# A minibinder against demethylmenaquinone methyltransferase

The target is demethylmenaquinone methyltransferase from the Patescibacteria group, or possibly one domain of it: MRGFVLKSGTELINPFKLLERVGIRQTWHVADLGCGSTGHFVLPAAQMVGPDGEVYAVDIRRDFLEHVAHTAKQEQFFNIKTVWSDMDVYGATRIPESSLDLCLLINNLFLSQNRPSLIREMARLTKPGGRVVIVEWKASATPIGPPVERRLSVEQSKVICQSPYFELLDEVDVGHSHYGLLYERTESPV

The starting binder has 90 residues: MSEAYKLVLGVIDMRVIMFGRNRKDEELEVLSDEQLDEIIDLAVELLEKRGYDMSEFTEEEREKLKEFFKKIKDDYEAIRKQLKKEIAED

Predicted structure:
Amino acid sequence: MRGFVLKSGTELINPFKLLERVGIRQTWHVADLGCGSTGHFVLPAAQMVGPDGEVYAVDIRRDFLEHVAHTAKQEQFFNIKTVWSDMDVYGATRIPESSLDLCLLINNLFLSQNRPSLIREMARLTKPGGRVVIVEWKASATPIGPPVERRLSVEQSKVICQSPYFELLDEVDVGHSHYGLLYERTESPV
Amino acid sequence: MSEAYKLVLGVIDMRVIMFGRNRKDEELEVLSDEQLDEIIDLAVELLEKRGYDMSEFTEEEREKLKEFFKKIKDDYEAIRKQLKKEIAED
């Protein structure tokens, strides 16, 4: 299986296939909210947006961000910025407002302890017309994912994400273990 | 790296993320070789119980996992307890 190199708990997802499916383009500004320690989506996104684009690796874990920054330096990526944030706190993420073309929330919605604030934060950061992608675990029996009782169904995730800020464009096939929701950021003010 | 390596990494990393997300740094610790070996053994046991072929998982791959996880902080007891609980479940 080409496309699976170094993996974390998100690594059942081919990052290039996902990013292509959601339409990432050169020069885009992209954030991976809750990026984890491996850079599984950060590094492919940095490659795909090119040197004139930018990728923000966002996490509450400073040790994760240090690891991502180290890996980015080793791989000679100069368009990755690490951003410390508790993204459950509206306004906490130090990325310019309305600057993102693509906002990724992968395997993090189920972990949120203030989902309305997280939704508002994603909307604050993302350009009107920009894209927001939610990826979460199916209720499958795979032991890699969280316990089934902690997982969100696609219907639960749609309810959580329902807001004036996001219009559902499509449900995306993310593979056997995950589902994806692709939203457009509307013109609605946060 | 083998498919077995990726599965072990995934199992452990997901639990690292689950139990570390809303914790302060001082509540987490860098795990010792012995603690990491135990966590890896539990992950392999869980995978085997769920029908995955773990015969490809090598000592070299185990050492690479330990090198990776020694660079971050974890909640050893929470991860250990969760993996044991999942192993006990049908």

The site is built mostly from loops. On one side, the target's Gly34 to Thr38 loop lies near Arg61 and a helix bearing Phe64 and His67. Asn108, Phe110 and Leu111 lead across to a proline-rich loop running from Ala141 to Pro147. The binder's first helix spans these surfaces. All structures and changes in binding here come from computation, and none has been measured.

## The Phe64 side

The first mutant has tyrosine in place of Ile17 and phenylalanine in place of Ile72. Both isoleucines rest against target Phe64. The double mutation greatly boosts predicted affinity and becomes the running best. Tyr17 hydrogen-bonds to the target's Asp59, Asn108 and Gly34 backbone, while Phe72 spreads over its Ser37, Asp63, Phe64 and His67. The rings probably fill space the isoleucines leave open, though their contributions cannot be separated here.

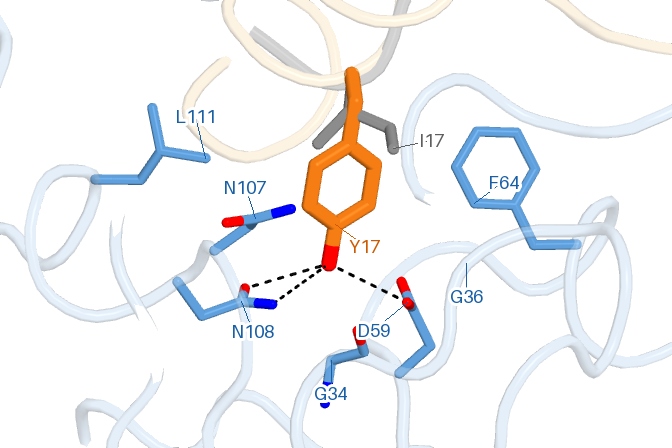
Tyrosine (orange) in place of Ile17 (gray), with target residues in blue, including Gly34, Asp59, Phe64 and Asn108. The close-ups each come from a single predicted structure, whose polar contacts are dashed; only those that persist from model to model count as bonds in the text.

Next comes proline in place of Lys73, whose backbone hydrogen-bonds to target Arg61 and Asp63. Modeling suggests that the binder loses affinity, so lysine stays. The Arg61 bond survives but the Asp63 bond goes, plausibly because proline has no backbone NH to donate.

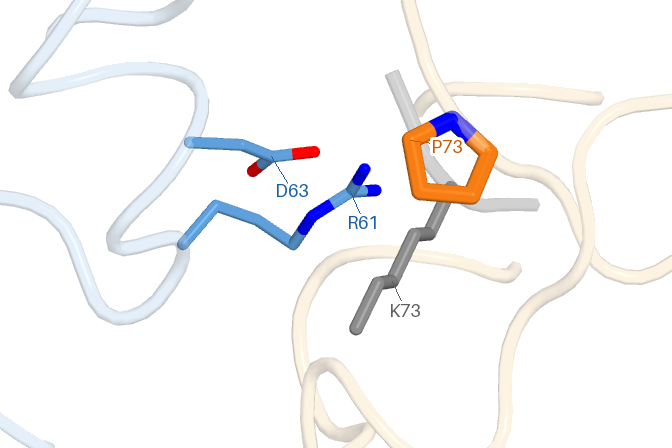
Proline in place of Lys73, beside target Arg61 and Asp63.

## Along the binder's first helix

Tryptophan goes in place of Val11, which leans on target Ile144. According to the prediction, this makes the binder worse at holding the target. Trp11 keeps that contact and bonds to the target's Pro143 backbone, but binder Arg15 loses its own bond there, and binder Leu7 and Arg50 lose contact with the loop. The bulky ring seems to crowd its neighbors.

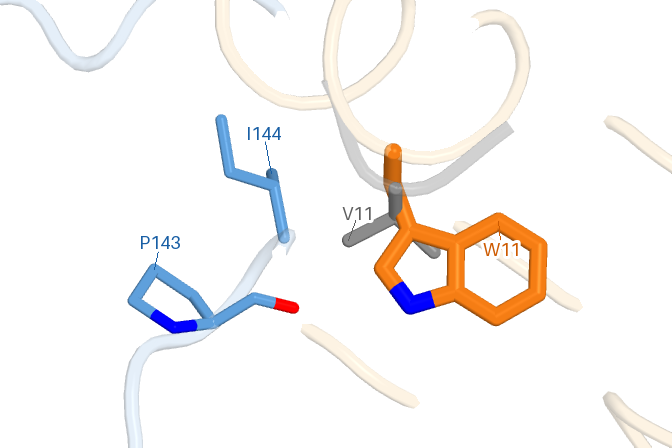
Tryptophan in place of Val11, beside target Pro143 and Ile144.

Another mutant combines glutamine in place of Leu9, tyrosines in place of Arg15 and Met18, and threonine in place of Asn22. On the target, Leu9 touches Lys7, Arg15 bonds to the Pro143 to Gly145 backbone, Met18 covers Phe110, Leu111, Pro146 and Pro147, and Asn22 meets Leu111 and Gln113. The predicted binding outlook is negative. The binder shifts, Tyr15 keeps only the Gly145 bond, and Gln9 and Thr22 largely disengage. These losses may outweigh Tyr18's new hydrogen bond to target Arg150.

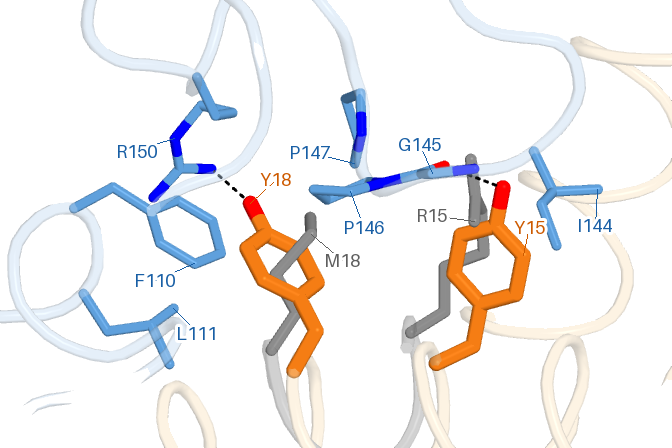
Tyrosines in place of Met18 and Arg15, with target Phe110, Leu111, Ile144 to Pro147 and Arg150.

Now glutamate goes in place of Gly10, which grazes target Gly9 and Ile144, and isoleucine in place of Tyr17, the partner of target Gly34, Asp59 and Asn108. These mutations leave predicted affinity about level and are not kept. In a shifted pose, Ile17 touches only target Phe64, while Glu10 lies against target Leu12 and Ile144. Either Glu10 compensates for the tyrosine, or Phe72 supplies much of the earlier gain.

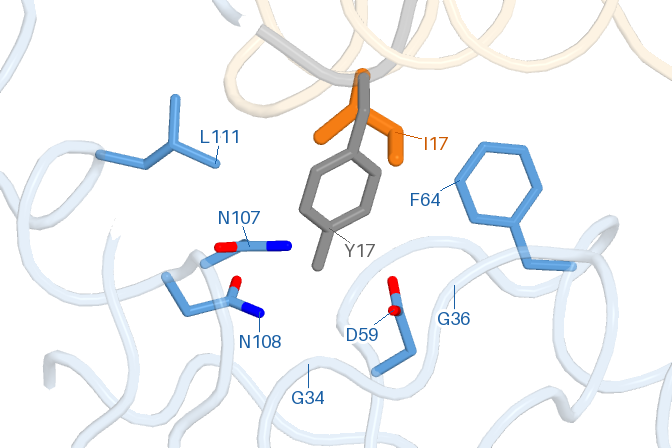
Isoleucine in place of Tyr17, among target Gly34, Asp59, Phe64, Asn108 and Leu111.

Phenylalanine goes in place of Leu9, which touches target Lys7. Modeling suggests that the binder gains affinity, making this the running best. Phe9 settles against target Thr38, and binder Tyr17 and Lys71 pick up target Gly36 and His67, respectively. The larger ring probably reaches a surface that leucine cannot.

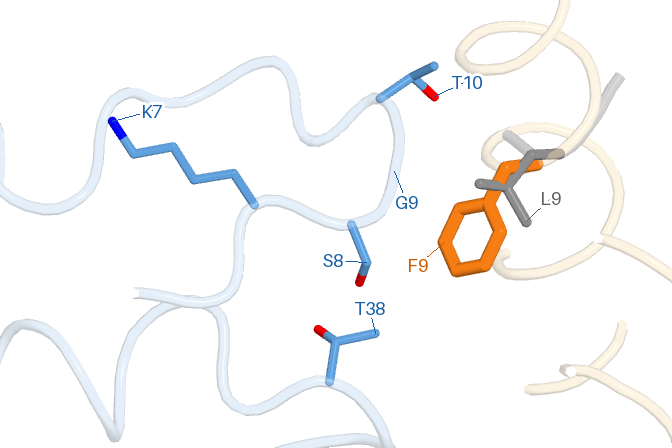
Phenylalanine in place of Leu9, with target Lys7 to Thr10 and Thr38.

## The flanks of the interface

The next mutant has tyrosine in place of Arg50, which lies on target Pro143, and leucine in place of Met54, which has no lasting target contact. According to the prediction, the binder is no better or worse at holding the target, and neither mutation is retained. Tyr50 adds target Ala141 and Leu54 stays unengaged, so the extra contact appears to be worth little here.

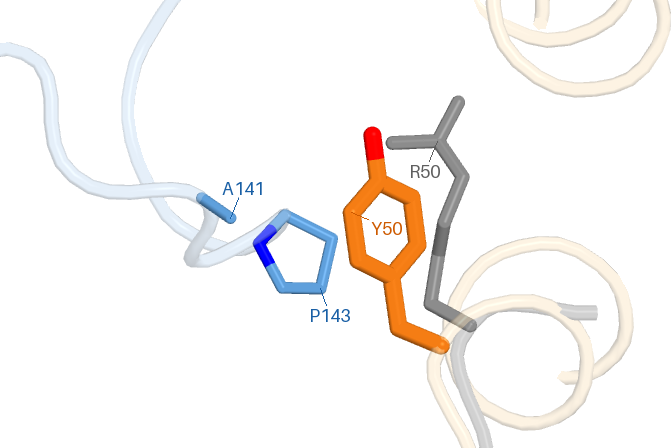
Tyrosine in place of Arg50, beside target Ala141 and Pro143.

Leucine goes in place of Phe68, which only brushes target Ser37, Thr38 and His67. The computed binding outlook is strongly negative. Leu68 meets target Val5, and the contacts gained with Phe9, at target Thr38, Gly36 and His67, all disappear. An aromatic ring here may brace its neighbors despite making little contact itself.

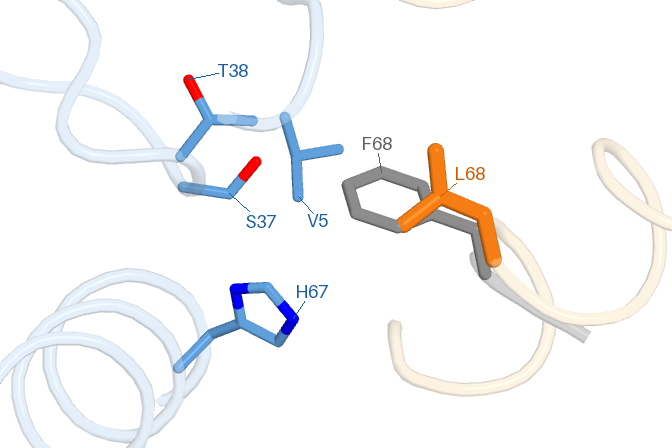
Leucine in place of Phe68, with target Val5, Ser37, Thr38 and His67.

A broader mutant puts isoleucine in place of Leu7, glutamate in place of Gly20, tryptophan in place of Arg21 and glycine in place of Phe68. Leu7 touches target Ile144, Gly20 skims target Arg61, Arg21 forms a salt bridge with target Asp88, and Phe68 sits as before. The mutations severely compromise predicted affinity. The binder moves, and although Glu20 pairs with Arg61, Trp21 cannot replace the Asp88 bridge. Losing that bridge and the ring at position 68 are both plausible causes.

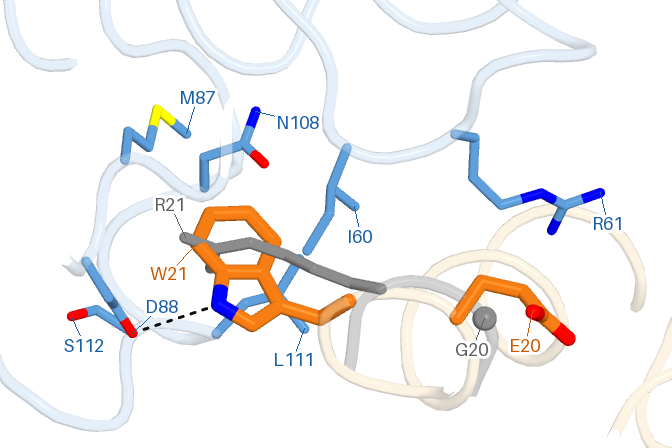
Tryptophan in place of Arg21 and glutamate in place of Gly20, with target Arg61, Asp88 and Leu111.

Glutamine goes in place of Lys85, which is salt-bridged to target Glu149. Modeling suggests that the binder retains its affinity, and the running best is unchanged. Gln85 finds no stable partner, so this bridge seems dispensable, as exposed ion pairs often are.

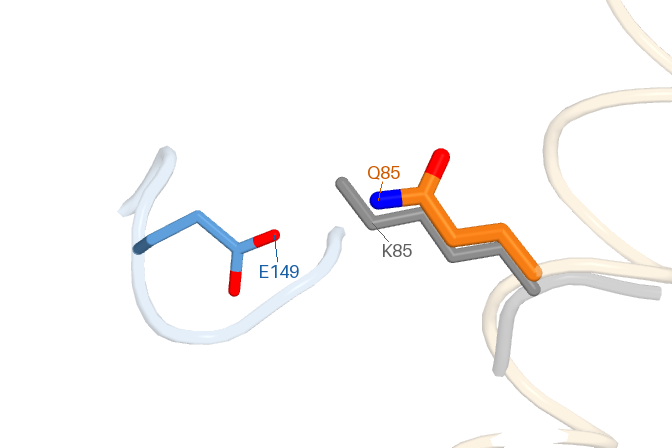
Glutamine in place of Lys85, near target Glu149.

Then come tyrosines in place of Arg50 and Phe68, aspartate in place of Glu56 and lysine in place of Glu89. Arg50 rests on target Pro143, Phe68 grazes target Ser37, Thr38 and His67, Glu56 is unengaged, and Glu89 sits near the like-charged target Glu149. According to the prediction, this binder holds the target better, and it becomes the running best. Tyr68 hydrogen-bonds to Ser37 and lies against His67, while Lys89 turns a likely repulsion into a salt bridge. Neither is tested alone, but they are the likelier contributors, since Asp56 makes no steady contact and Tyr50 appears in an earlier neutral mutant.

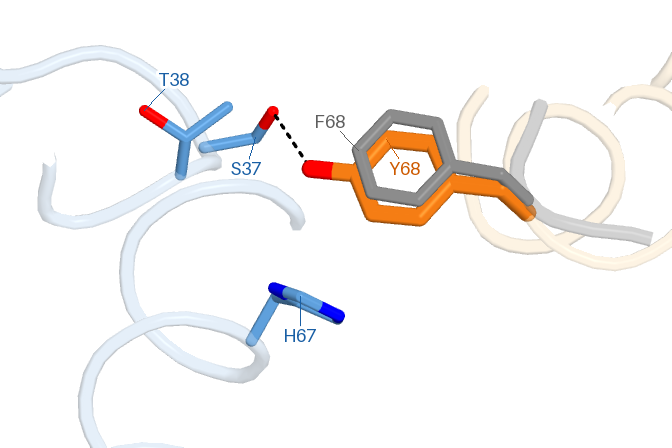
Tyrosine in place of Phe68, beside target Ser37, Thr38 and His67.

## The Thr38 and Pro143 loops

Leucine now returns in place of Phe9, which rests on target Thr38. The predicted binding outlook is sharply negative. Leu9 merely skims target Leu6 to Ser8, and binder Val16, Met18 and Asn22 lose contacts too. Together with the forward mutation, this suggests that the ring helps seat the whole helix.

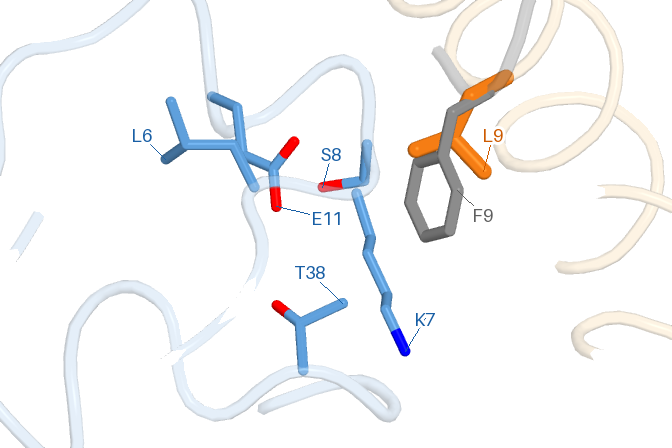
Leucine in place of Phe9, with target Leu6 to Ser8, Glu11 and Thr38.

Lysine goes in place of Val11, the neighbor of target Ile144, and phenylalanine in place of Tyr50, which covers target Ala141 and Pro143. The pair of mutations badly compromises modeled affinity. Lys11 bonds to the target backbone at Pro143 and Gly145, while binder Arg15 loses its bonds to Pro143 and Ile144, and Phe50 gives up Ala141. As with tryptophan, a longer side chain at position 11 may compete with Arg15.

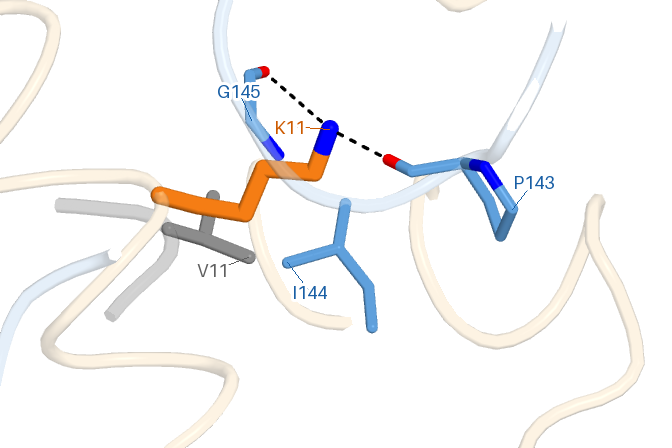
Lysine in place of Val11, beside target Pro143, Ile144 and Gly145.

## Around Ser37, Arg61 and Asn108

This mutant has serine in place of Glu3, leucine in place of Asp13, isoleucine in place of Gly20 and methionine in place of Asp53. Glu3 lightly touches target Gly9 and Thr10, Asp13 target Ser37 and Thr38, and Gly20 target Arg61, while Asp53 has no regular partner. Modeling suggests a large loss of affinity. The binder can no longer be placed reliably, so contacts cannot identify the cause.

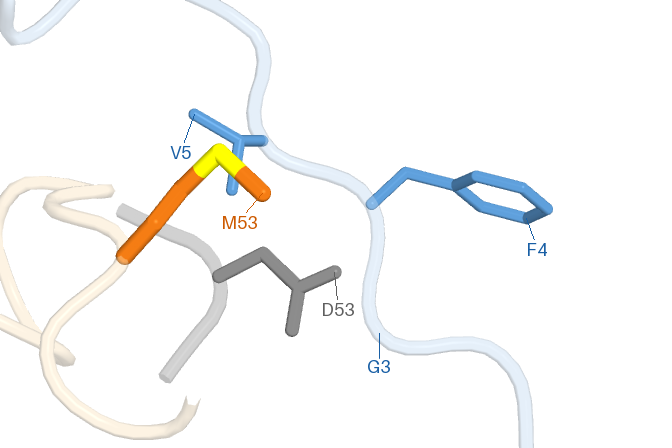
Methionine in place of Asp53, with the mutant laid onto the earlier design's pose, near target Gly3, Phe4 and Val5.

Glutamate goes in place of Gly20, beside target Arg61, and tyrosine in place of Arg21, which engages target Asp88, Asn108 and Leu111. According to the prediction, the binder becomes far worse at holding the target. It shifts, Tyr21 keeps only Leu111, and Glu20 approaches target Asp59. Both the lost salt bridge and the neighboring negative charges could contribute.

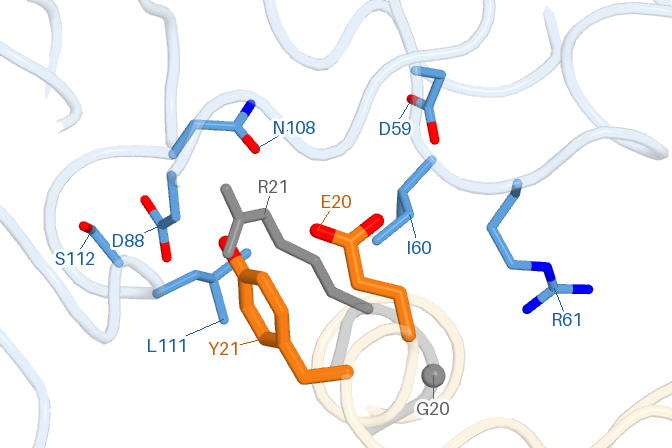
Tyrosine in place of Arg21 and glutamate in place of Gly20, with target Asp59, Arg61, Asp88 and Leu111.

Another combination puts alanine in place of Leu7, lysine in place of Tyr17, glutamate in place of Asn22 and proline in place of Lys73. On the target, Leu7 grazes Ile144, Tyr17 nestles among Gly34, Phe64 and Asn108, Asn22 meets Leu111 and Gln113, and Lys73 bonds to Arg61 and Asp63. The computed binding outlook is negative. Lys17 hardly reaches Phe64, and proline again forfeits the Asp63 bond. A new salt bridge from Glu22 to target Arg150 apparently fails to compensate.

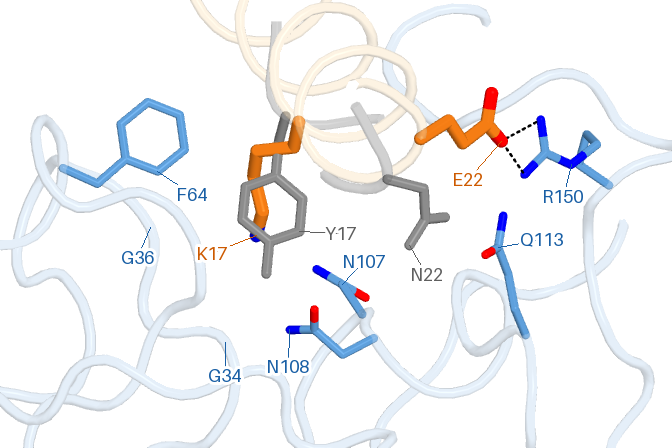
Lysine in place of Tyr17 and glutamate in place of Asn22, with target Gly34, Phe64, Asn108, Gln113 and Arg150.

Glutamate in place of Gly20, which just reaches target Arg61, now appears alone. The mutation severely compromises predicted affinity. Glu20 presses against target Ile60 and Arg61, close to Asp59, and binder Met14, Val16 and Tyr17 each lose packing. Crowding and charge repulsion are both plausible, and this mutation could explain much of the loss in the combinations containing it.

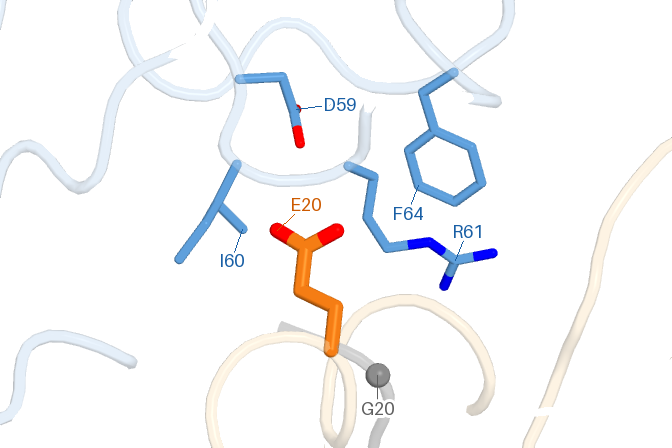
Glutamate in place of Gly20, with target Asp59, Ile60, Arg61 and Phe64.

Leucine goes in place of Asp13, which skims target Ser37 and Thr38, and alanine in place of Tyr68, which holds target Ser37 and His67. Modeling suggests that the binder loses much of its affinity. No trustworthy pose emerges to explain why. Removing the ring fits the earlier losses at position 68, but Leu13 occurs in both mutants that cannot be placed, so either mutation may be responsible.

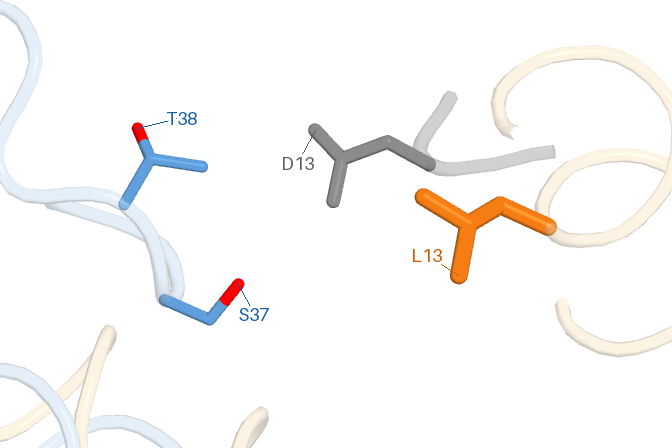
Leucine in place of Asp13, with the mutant laid onto the earlier design's pose, beside target Ser37 and Thr38.

## The interface as a whole

The overall best design carries Phe9, Tyr17, Tyr50, Asp56, Tyr68, Phe72 and Lys89. Its interface is confidently modeled, and it is predicted to bind far better than the start.

Its sequence is: MSEAYKLVFGVIDMRVYMFGRNRKDEELEVLSDEQLDEIIDLAVELLEKYGYDMSDFTEEEREKLKEYFKKFKDDYEAIRKQLKKEIAKD

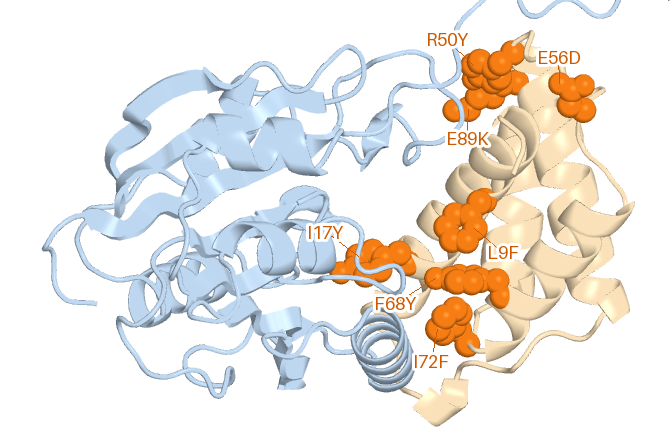
The final complex, with the target pale blue, the binder pale orange and side chains that differ from the start as orange spheres.

The predictions favor aromatic binder residues around the target's Gly34 to Thr38 loop and Phe64 helix. The clearest cases are phenylalanine at position 9 and a ring at 68, where tyrosine also offers a hydrogen bond. Tyr17 and Phe72 are favored as a pair, with the need for Tyr17 less certain.

Elsewhere, the favored binder keeps Met14 and Met18 on the target's hydrophobic surface, a compact Val11 that leaves Arg15 free to bond to the proline-rich loop, and Arg21 opposite target Asp88. Lysine at binder position 89 may suit target Glu149, whereas the charge at 85 appears optional. The predictions argue against long side chains at binder position 11, proline at 73 and giving up glycine at 20, especially for glutamate, and more tentatively against leucine at 13.